Side-chain replacements in a minibinder against a molybdopterin synthase sulfur carrier subunit

The target was the molybdopterin synthase sulfur carrier subunit from Candidatus Thorarchaeota.

Target sequence: MTPNQEAVFVRFYKRDVWNVQNGARMKVTVKFYATLRDLTGKKVPIEVDLEEGATISKLLNVLYLDLAIKEAMVEDSQKVKPNITILRNGREIKFLDGTETVLSSGDEVSIFPLVAGG

Starting binder sequence: SSEEEEAELERRARDLLRALRNNGYRFLRAAASSGRASSALRERVRRQIIEQIREFVEDRRAQ

Predicted starting complex, target first:
């Protein structure tokens, strides 16, 4: 683990999470797995403050403030790579409303990067 | 109870396995359509599914 990874993690959480005070009525937990977990310095779980009514899409935009996470998860046209699996409370979001799935306080979002490169 | 907790973990692991296999299958079908399919690619996907299930289970048993 390098100091750059820890510094990015601290900036991501201190700056963006605490600056959303007007909408900070909702907290969700994010768990990254496999190579995504390595990019976060193995910090699990991650707590994210969101405005009430926020969707998976809004959550992802917050997570993408970490550019290493964005690069690992996003392909052309700002779409999530098709081999990424996202669960909300244990259920894959494609069986819900996809990235427009509305989140509630206490929700757990798990993200799995099924990477087949190399 | 401990028995109920273990049963719930097994159910969640089975649901996760289904999700990862479905996404892996979709990925492999796309690779086949573009001429990129290989037995090595299939084995890498299979290994990644197994490793992610293991990590998920270990994560919850450590709680």
């Amino acid at each position: 683990m390098t100091p750059n990874q820890e510094a990015v993690f601290v900036r991501f959480y201190k700056r963006d999470v605490w600056n959303v005070q007007n909408g900070a009525r909702m907290k969700v937990t994010v768990k990254f797995y496999a190579t995504l977990r390595d990019l976060t310095g193995k910090k699990v779980p991650i707590e994210v403050d969101l405005e009430e009514g926020a969707t998976i899409s809004k959550l992802l935009n917050v997570l993408y403030l970490d550019l290493a996470i964005k690069e690992a998860m996003v392909e052309d046209s700002q779409k999530v790579k098709p081999n990424i699996t996202i669960l909300r409370n244990g259920r894959e979001i494609k069986f819900l409303d996809g990235t427009e799935t509305v989140l509630s306080s206490g929700d757990e979002v798990s993200i799995f990067p099924l990477v087949a490169g190399g | 109870s401990s028995e109920e907790e273990e049963a719930e973990l097994e159910r969640r692991a089975r649901d996760l396995l289904r999700a990862l296999r479905n996404n892996g299958y979709r990925f492999l079908r796309a690779a086949a359509s573009s001429g990129r399919a290989s037995s090595a690619l299939r084995e890498r996907v299979r290994r990644q599914i197994i490793e992610q299930i293991r990590e998920f289970v270990e994560d919850r048993r450590a709680q």

All structures and binding effects described here were computed, and none is an experimental finding.

1. For R44G, the model returned essentially unaltered binding. Binder Arg44, in helix 2, had rested against target Gly118 and hydrogen-bonded to its backbone. Glycine made no stable contact, and binder Val45 also lost touch with target Leu114. These contacts at the end of the target chain apparently contributed little. The starting design remained the parent sequence.

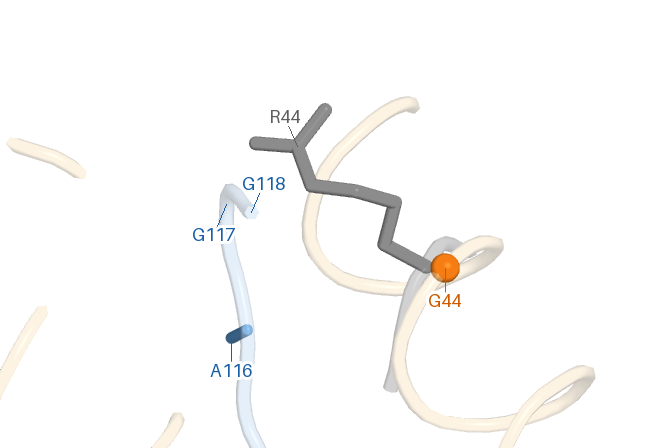
R44G near target Ala116, Gly117 and Gly118, with the old side chain gray, the new one orange and target residues blue. These views use one predicted model apiece and draw its polar contacts as dashes; only those that persist from model to model count as bonds in the text.

2. With R60Y, recognition of the target was predicted to improve greatly. Binder Arg60, in helix 2, had formed a salt bridge with target Glu108 but lay close to the positive charge of target Lys31. Tyr60 made no lasting contact, so the gain may have come from relieving that repulsion. Binder Arg12, Leu16 and Phe27 gained packing on target Asn89, Leu87 and Val115, respectively, although binder Val45 and Glu55 lost some. The variant became the parent sequence.

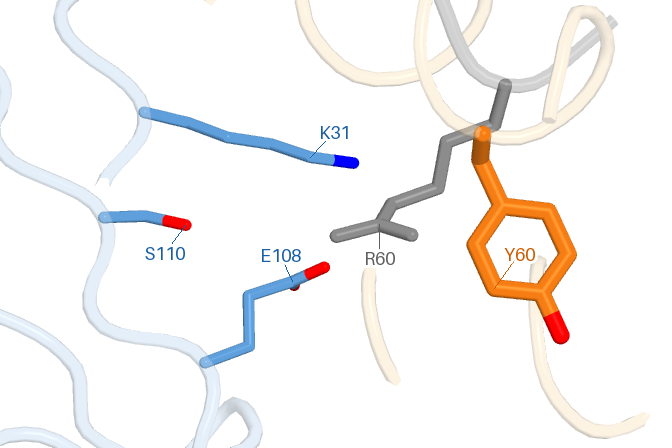
R60Y with target Lys31, Glu108 and Ser110.

3. R12Y was evaluated as a loss in predicted binding. Binder Arg12, in helix 1, had packed against target Asn89 and formed a salt bridge with target Glu108, whereas tyrosine only lay against target Gly90. A neutral ring evidently could not substitute for the charge pair, and the replacement was discarded.

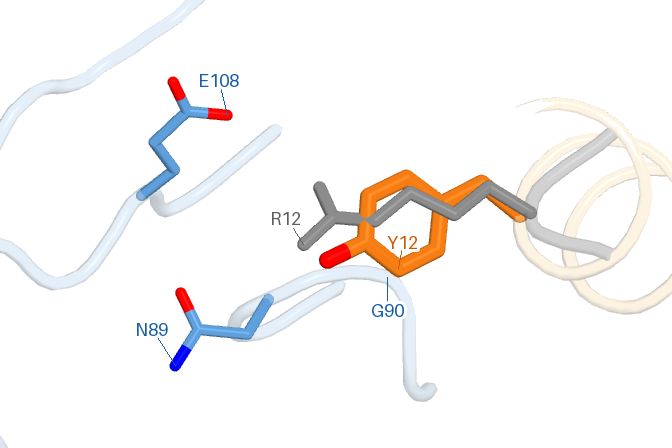
R12Y with target Asn89, Gly90 and Glu108.

4. Computed affinity after E55Y stood far below that of the parent sequence. Binder Glu55, in helix 2, had lain against target Tyr33 and hydrogen-bonded to the backbone of target Ala34. Tyrosine only grazed these residues, and binder Arg12 lost its packing on target Asn89. The ring probably could not reproduce the geometry of the backbone bond. Glu55 was retained.

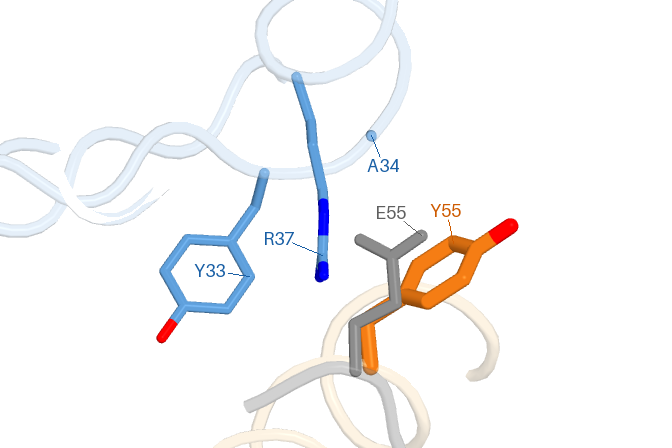
E55Y with target Tyr33, Ala34 and Arg37.

5. D59M produced much weaker binding in the model. Binder Asp59, late in helix 2, had packed on and hydrogen-bonded to target Tyr33 while forming a salt bridge with target Arg37. The variant could not be placed reliably on the target, so its contacts were unknown. Methionine offers neither a charge nor a good hydrogen-bond acceptor, which plausibly accounted for the loss. Asp59 was kept.

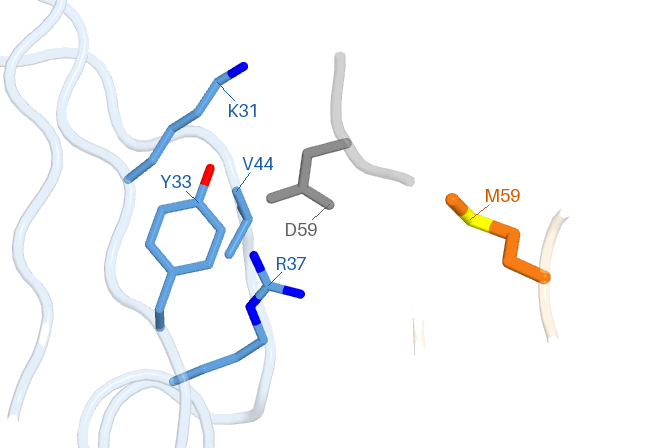
D59M, overlaid on the parent pose, with target Lys31, Tyr33, Arg37 and Val44.

6. D15S+F27L+E55R was classed as strongly affinity-reducing by prediction. In the parent sequence, binder Asp15 had brushed target Gly90, binder Phe27 had packed on target Val115, and binder Glu55 had engaged target Tyr33 and Ala34. No dependable complex emerged for the variant. An arginine near target Arg37 could have been repelled, but the three effects could not be separated. None of the replacements was carried forward.

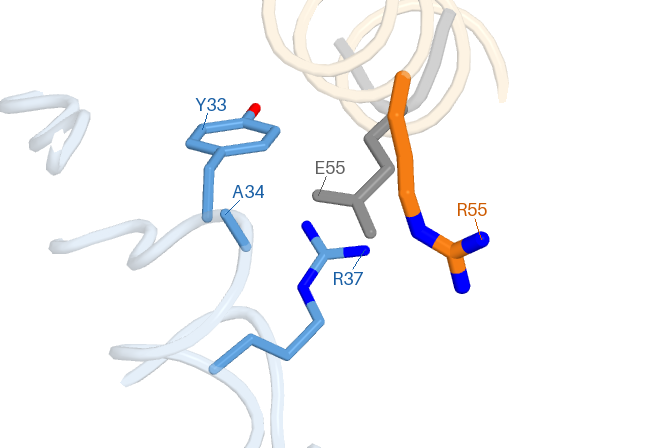
E55R, overlaid on the parent pose, with target Tyr33, Ala34 and Arg37.

7. The model indicated impaired binding for N23M. Binder Asn23, in helix 1, had hydrogen-bonded to target Thr85 and the backbone of target Pro82, and had packed on target Asn83. Methionine spread across target Pro82, Asn83, Ile84, Thr85 and Leu114 but made neither bond. Binder Glu55 regained packing on target Arg37, while binder Phe27 lost contact with target Val115. Broader packing seemed not to compensate for the polar interactions, and Asn23 stayed.

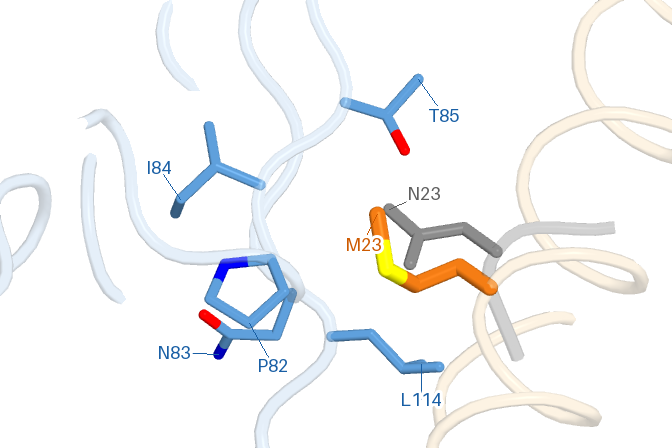
N23M with target Pro82, Asn83, Ile84, Thr85 and Leu114.

8. If R12A were made, recognition was expected to deteriorate. Alanine was too short to preserve the packing of binder Arg12 on target Asn89 or its salt bridge with target Glu108, and new packing of binder Ala19 on target Glu92 did not offset this. Since both a large and a small neutral residue had fared worse, the positive charge probably mattered. The parent sequence was unchanged.

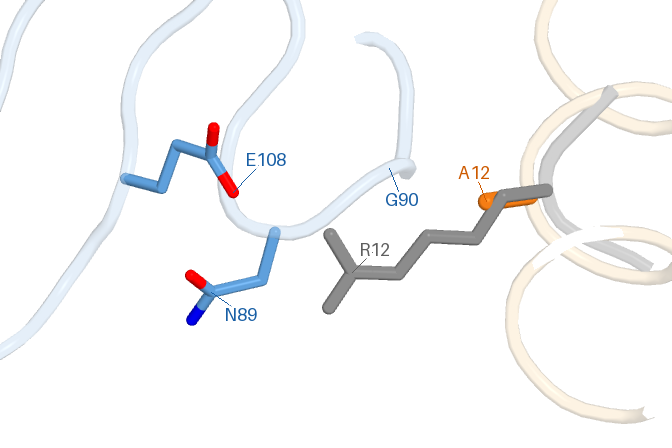
R12A with target Asn89, Gly90 and Glu108.

9. The computed verdict on F56S was a large loss. Binder Phe56, in helix 2, had packed against target Tyr33 and Phe112, forming an aromatic cluster across the interface. The binding mode of the serine variant was uncertain. A small polar side chain would presumably leave those two rings poorly covered, and the replacement was dropped.

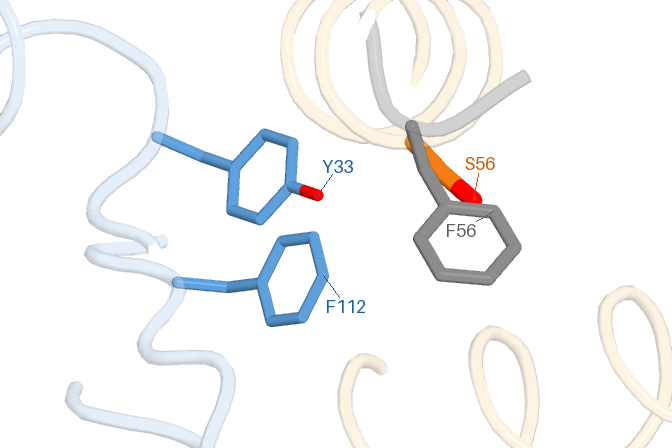
F56S, overlaid on the parent pose, with target Tyr33 and Phe112.

10. After R12E, predicted affinity fell far below that of the parent sequence. The replacement reversed the charge of the binder residue that had paired with target Glu108, and no trustworthy arrangement of the complex was obtained. Repulsion between the two carboxylates would explain why glutamate fared worse than tyrosine or alanine. Arg12 was again retained.

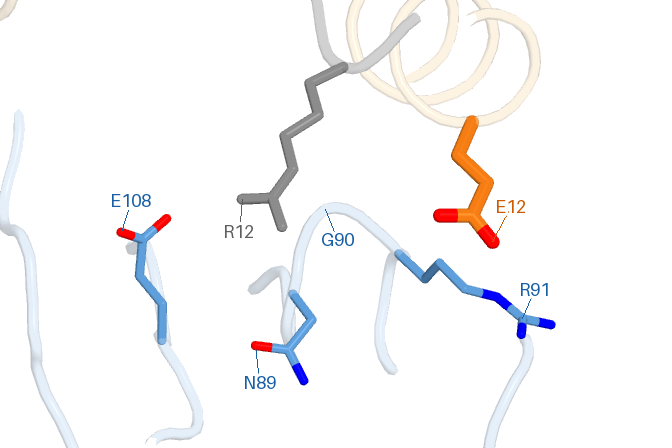
R12E, overlaid on the parent pose, with target Asn89, Gly90, Arg91 and Glu108.

11. Q48R gave weaker modelled binding. Binder Gln48, in helix 2, had packed on target Val115 and hydrogen-bonded to its backbone. Arginine made only glancing contact with target Leu114, Val115 and Gly118, although binder Glu55 recovered packing on target Arg37. The glutamine amide appeared better matched to this stretch of backbone than the longer, charged side chain, and Gln48 was kept.

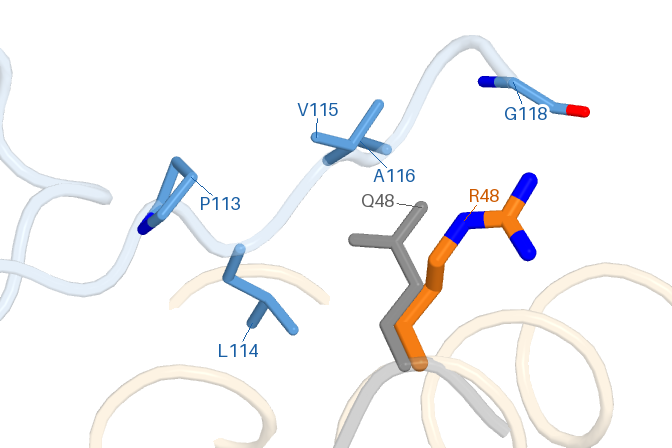
Q48R with target Pro113, Leu114, Val115, Ala116 and Gly118.

12. N23F was predicted to be strongly affinity-reducing. Phenylalanine packed against target Pro82, Asn83 and Leu114 but lacked the hydrogen bonds of binder Asn23 to target Pro82 and Thr85. As with methionine, a nonpolar group had displaced a polar one, and the rigid ring may have been harder still to accommodate. The variant was set aside.

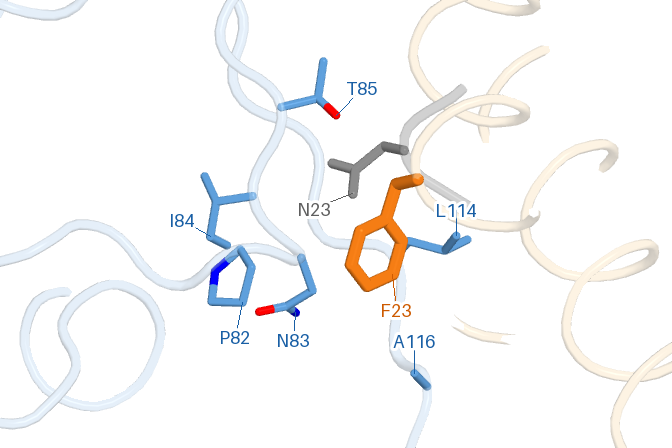
N23F with target Pro82, Asn83, Ile84, Thr85, Leu114 and Ala116.

13. Model output for N23Q+Q48W+I49V showed severely impaired binding. The replacements altered two hydrogen-bonding binder residues, Asn23 and Gln48, and shortened binder Ile49, which had packed on target Leu114. The position of the variant on the target was unresolved. A longer amide, a bulky indole or reduced nonpolar contact could each have contributed, and no single cause could be assigned. The parent sequence stood.

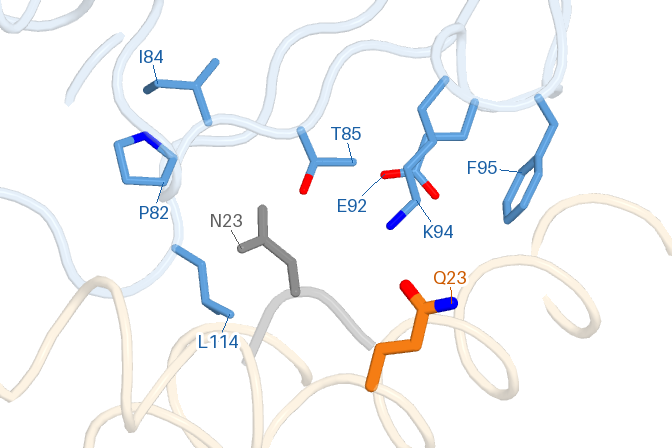
N23Q, overlaid on the parent pose, with target Pro82, Thr85, Glu92 and Leu114 among the surrounding residues.

14. With F56Y in place, recognition was predicted to improve. Binder Tyr56 packed on target Tyr33 and Phe112 just as phenylalanine had, and binder Glu55 regained packing on target Arg37. No hydrogen bond was seen for the added hydroxyl, so the contacts did not clearly explain the gain. Together with F56S, the result suggested that this site needed an aromatic ring. The variant became the parent sequence.

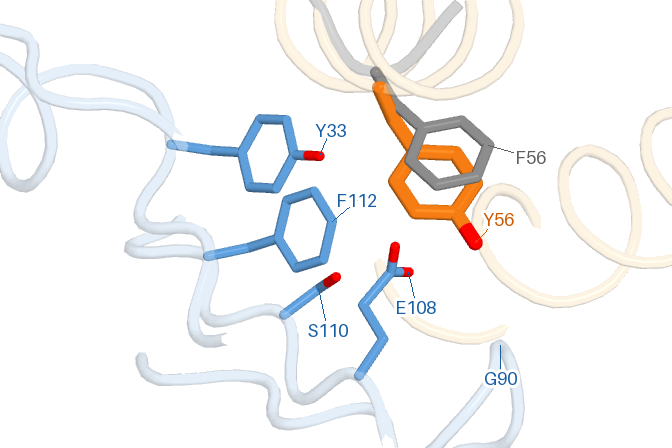
F56Y with target Tyr33, Gly90, Glu108, Ser110 and Phe112.

15. D15E+N22R+F27M was assessed as a gain in predicted binding. All three sites lay in binder helix 1, where Asp15 had only skimmed target Gly90 and neither Asn22 nor Phe27 held a stable contact in the parent sequence. The longer Glu15 reached target Arg91 and hydrogen-bonded to the backbone of target Glu92. Arg22 formed a salt bridge with target Glu92, despite the like charge of nearby target Lys94. The flexible Met27 settled against target Leu114, Val115 and Ala116. In addition, binder Gln48 gained packing on target Leu114, while binder Glu55 lost its packing and salt bridge with target Arg37. The credit could not be apportioned, and all three replacements entered the parent sequence.

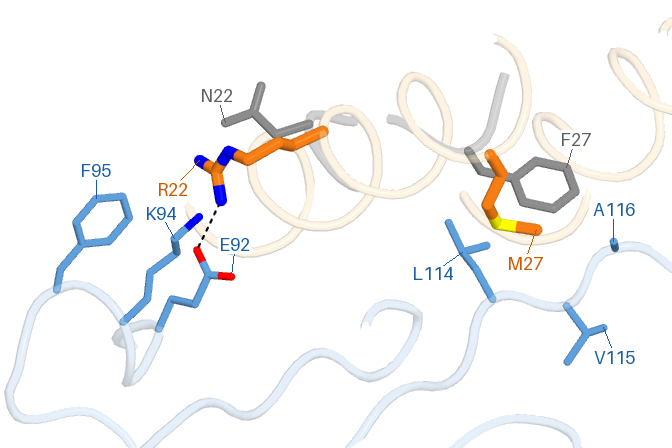
F27M and N22R with target Glu92, Lys94, Phe95, Leu114, Val115 and Ala116.

16. Computed affinity after E8R+R26A+M27W lay below that of the parent sequence. Binder Glu8 had marginally contacted target Asn89, and arginine there found no stable partner. Ala26 gave up the packing and backbone hydrogen bond that binder Arg26 had made with target Pro82. Binder Trp27 touched only target Ala116, losing Leu114 and Val115. Binder Glu15 also lost its contacts, whereas binder Leu20 gained packing on target Thr85 and binder Asn23 gained hydrogen bonds to target Glu92 and Lys94. The losses along helix 1 seemed to outweigh the gains, although no replacement was isolated. The variant was not kept.

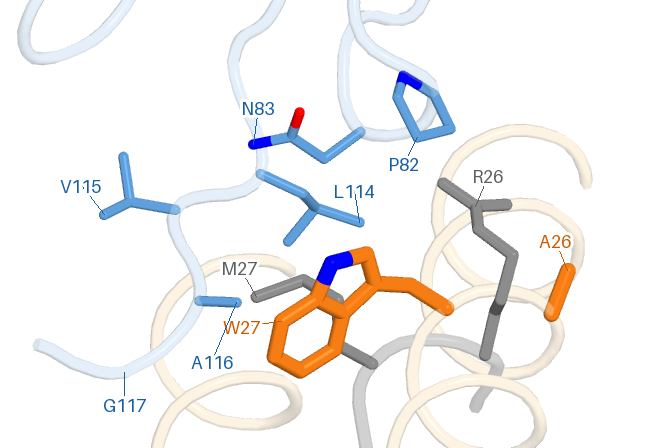
M27W and R26A with target Pro82, Asn83, Leu114, Val115, Ala116 and Gly117.

17. R11Y+E15N+D59Q yielded much weaker predicted binding, and no reliable complex was obtained. Binder Arg11 had sat near the like charge of target Arg91, binder Glu15 had engaged target Arg91 and Glu92, and binder Asp59 had bound target Tyr33 and Arg37. Removing the charge at position 59 was a plausible cause, in keeping with D59M, but the other two replacements could also have contributed. The parent sequence was retained.

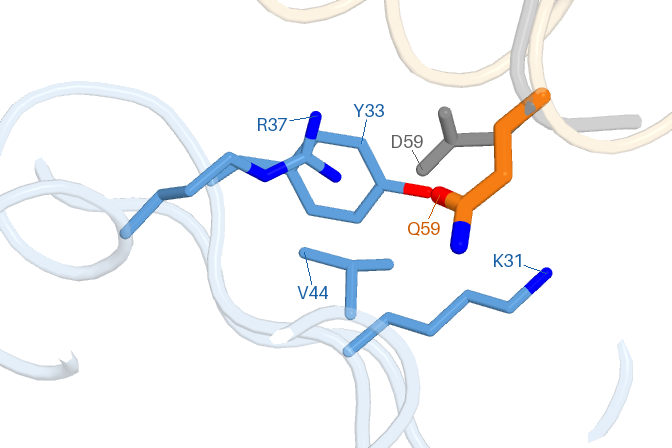
D59Q, overlaid on the parent pose, with target Lys31, Tyr33, Arg37 and Val44.

The best design overall was variant 15, which carried D15E+N22R+F27M+F56Y+R60Y. It was predicted to bind far better than the starting design, and its interface was modelled with confidence.

Final binder sequence: SSEEEEAELERRARELLRALRRNGYRMLRAAASSGRASSALRERVRRQIIEQIREYVEDYRAQ

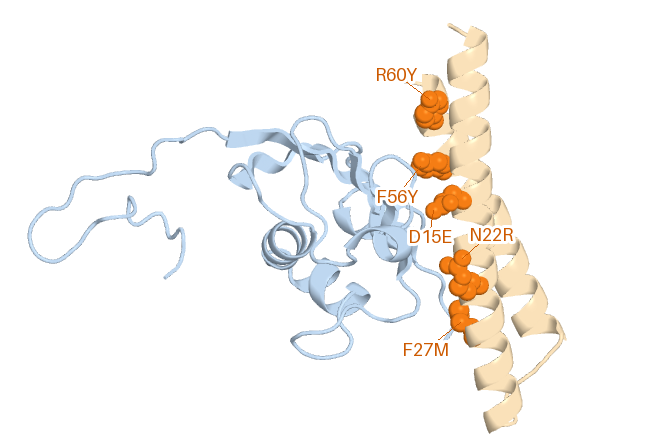
The final complex, with the target pale blue, the binder pale orange and the side chains that differ from the start as orange spheres.

On binder helix 2, the predictions favored an aromatic ring at position 56 against target Tyr33 and Phe112, with tyrosine preferred to phenylalanine. Around it, they favored Asp59 facing target Tyr33 and Arg37, Glu55 at the backbone of target Ala34, and Gln48 at the backbone of target Val115. Neutral tyrosine was strongly preferred to arginine at position 60, near target Lys31, while the side chain at position 44 appeared dispensable. Binder Leu16, on target Leu87 and Phe112, and binder Gln52, on the backbone of target Pro113, also formed part of the interface but were never varied.

On binder helix 1, the predictions favored Arg12 opposite target Glu108 and a small hydrogen-bonding side chain, Asn23, beside target Thr85. Glu15 and Arg22 near target Glu92 and Met27 against target Leu114 to Ala116 were supported only as a set. The changes to avoid were neutral or acidic residues at position 12, large nonpolar residues at 23, arginine at 48, tyrosine at 55, a small polar residue at 56 and loss of the carboxylate at 59. Overall, the models favored aromatic packing flanked by matched charges and well-placed hydrogen bonds, and exchanging those polar contacts for bulk repeatedly lowered predicted binding.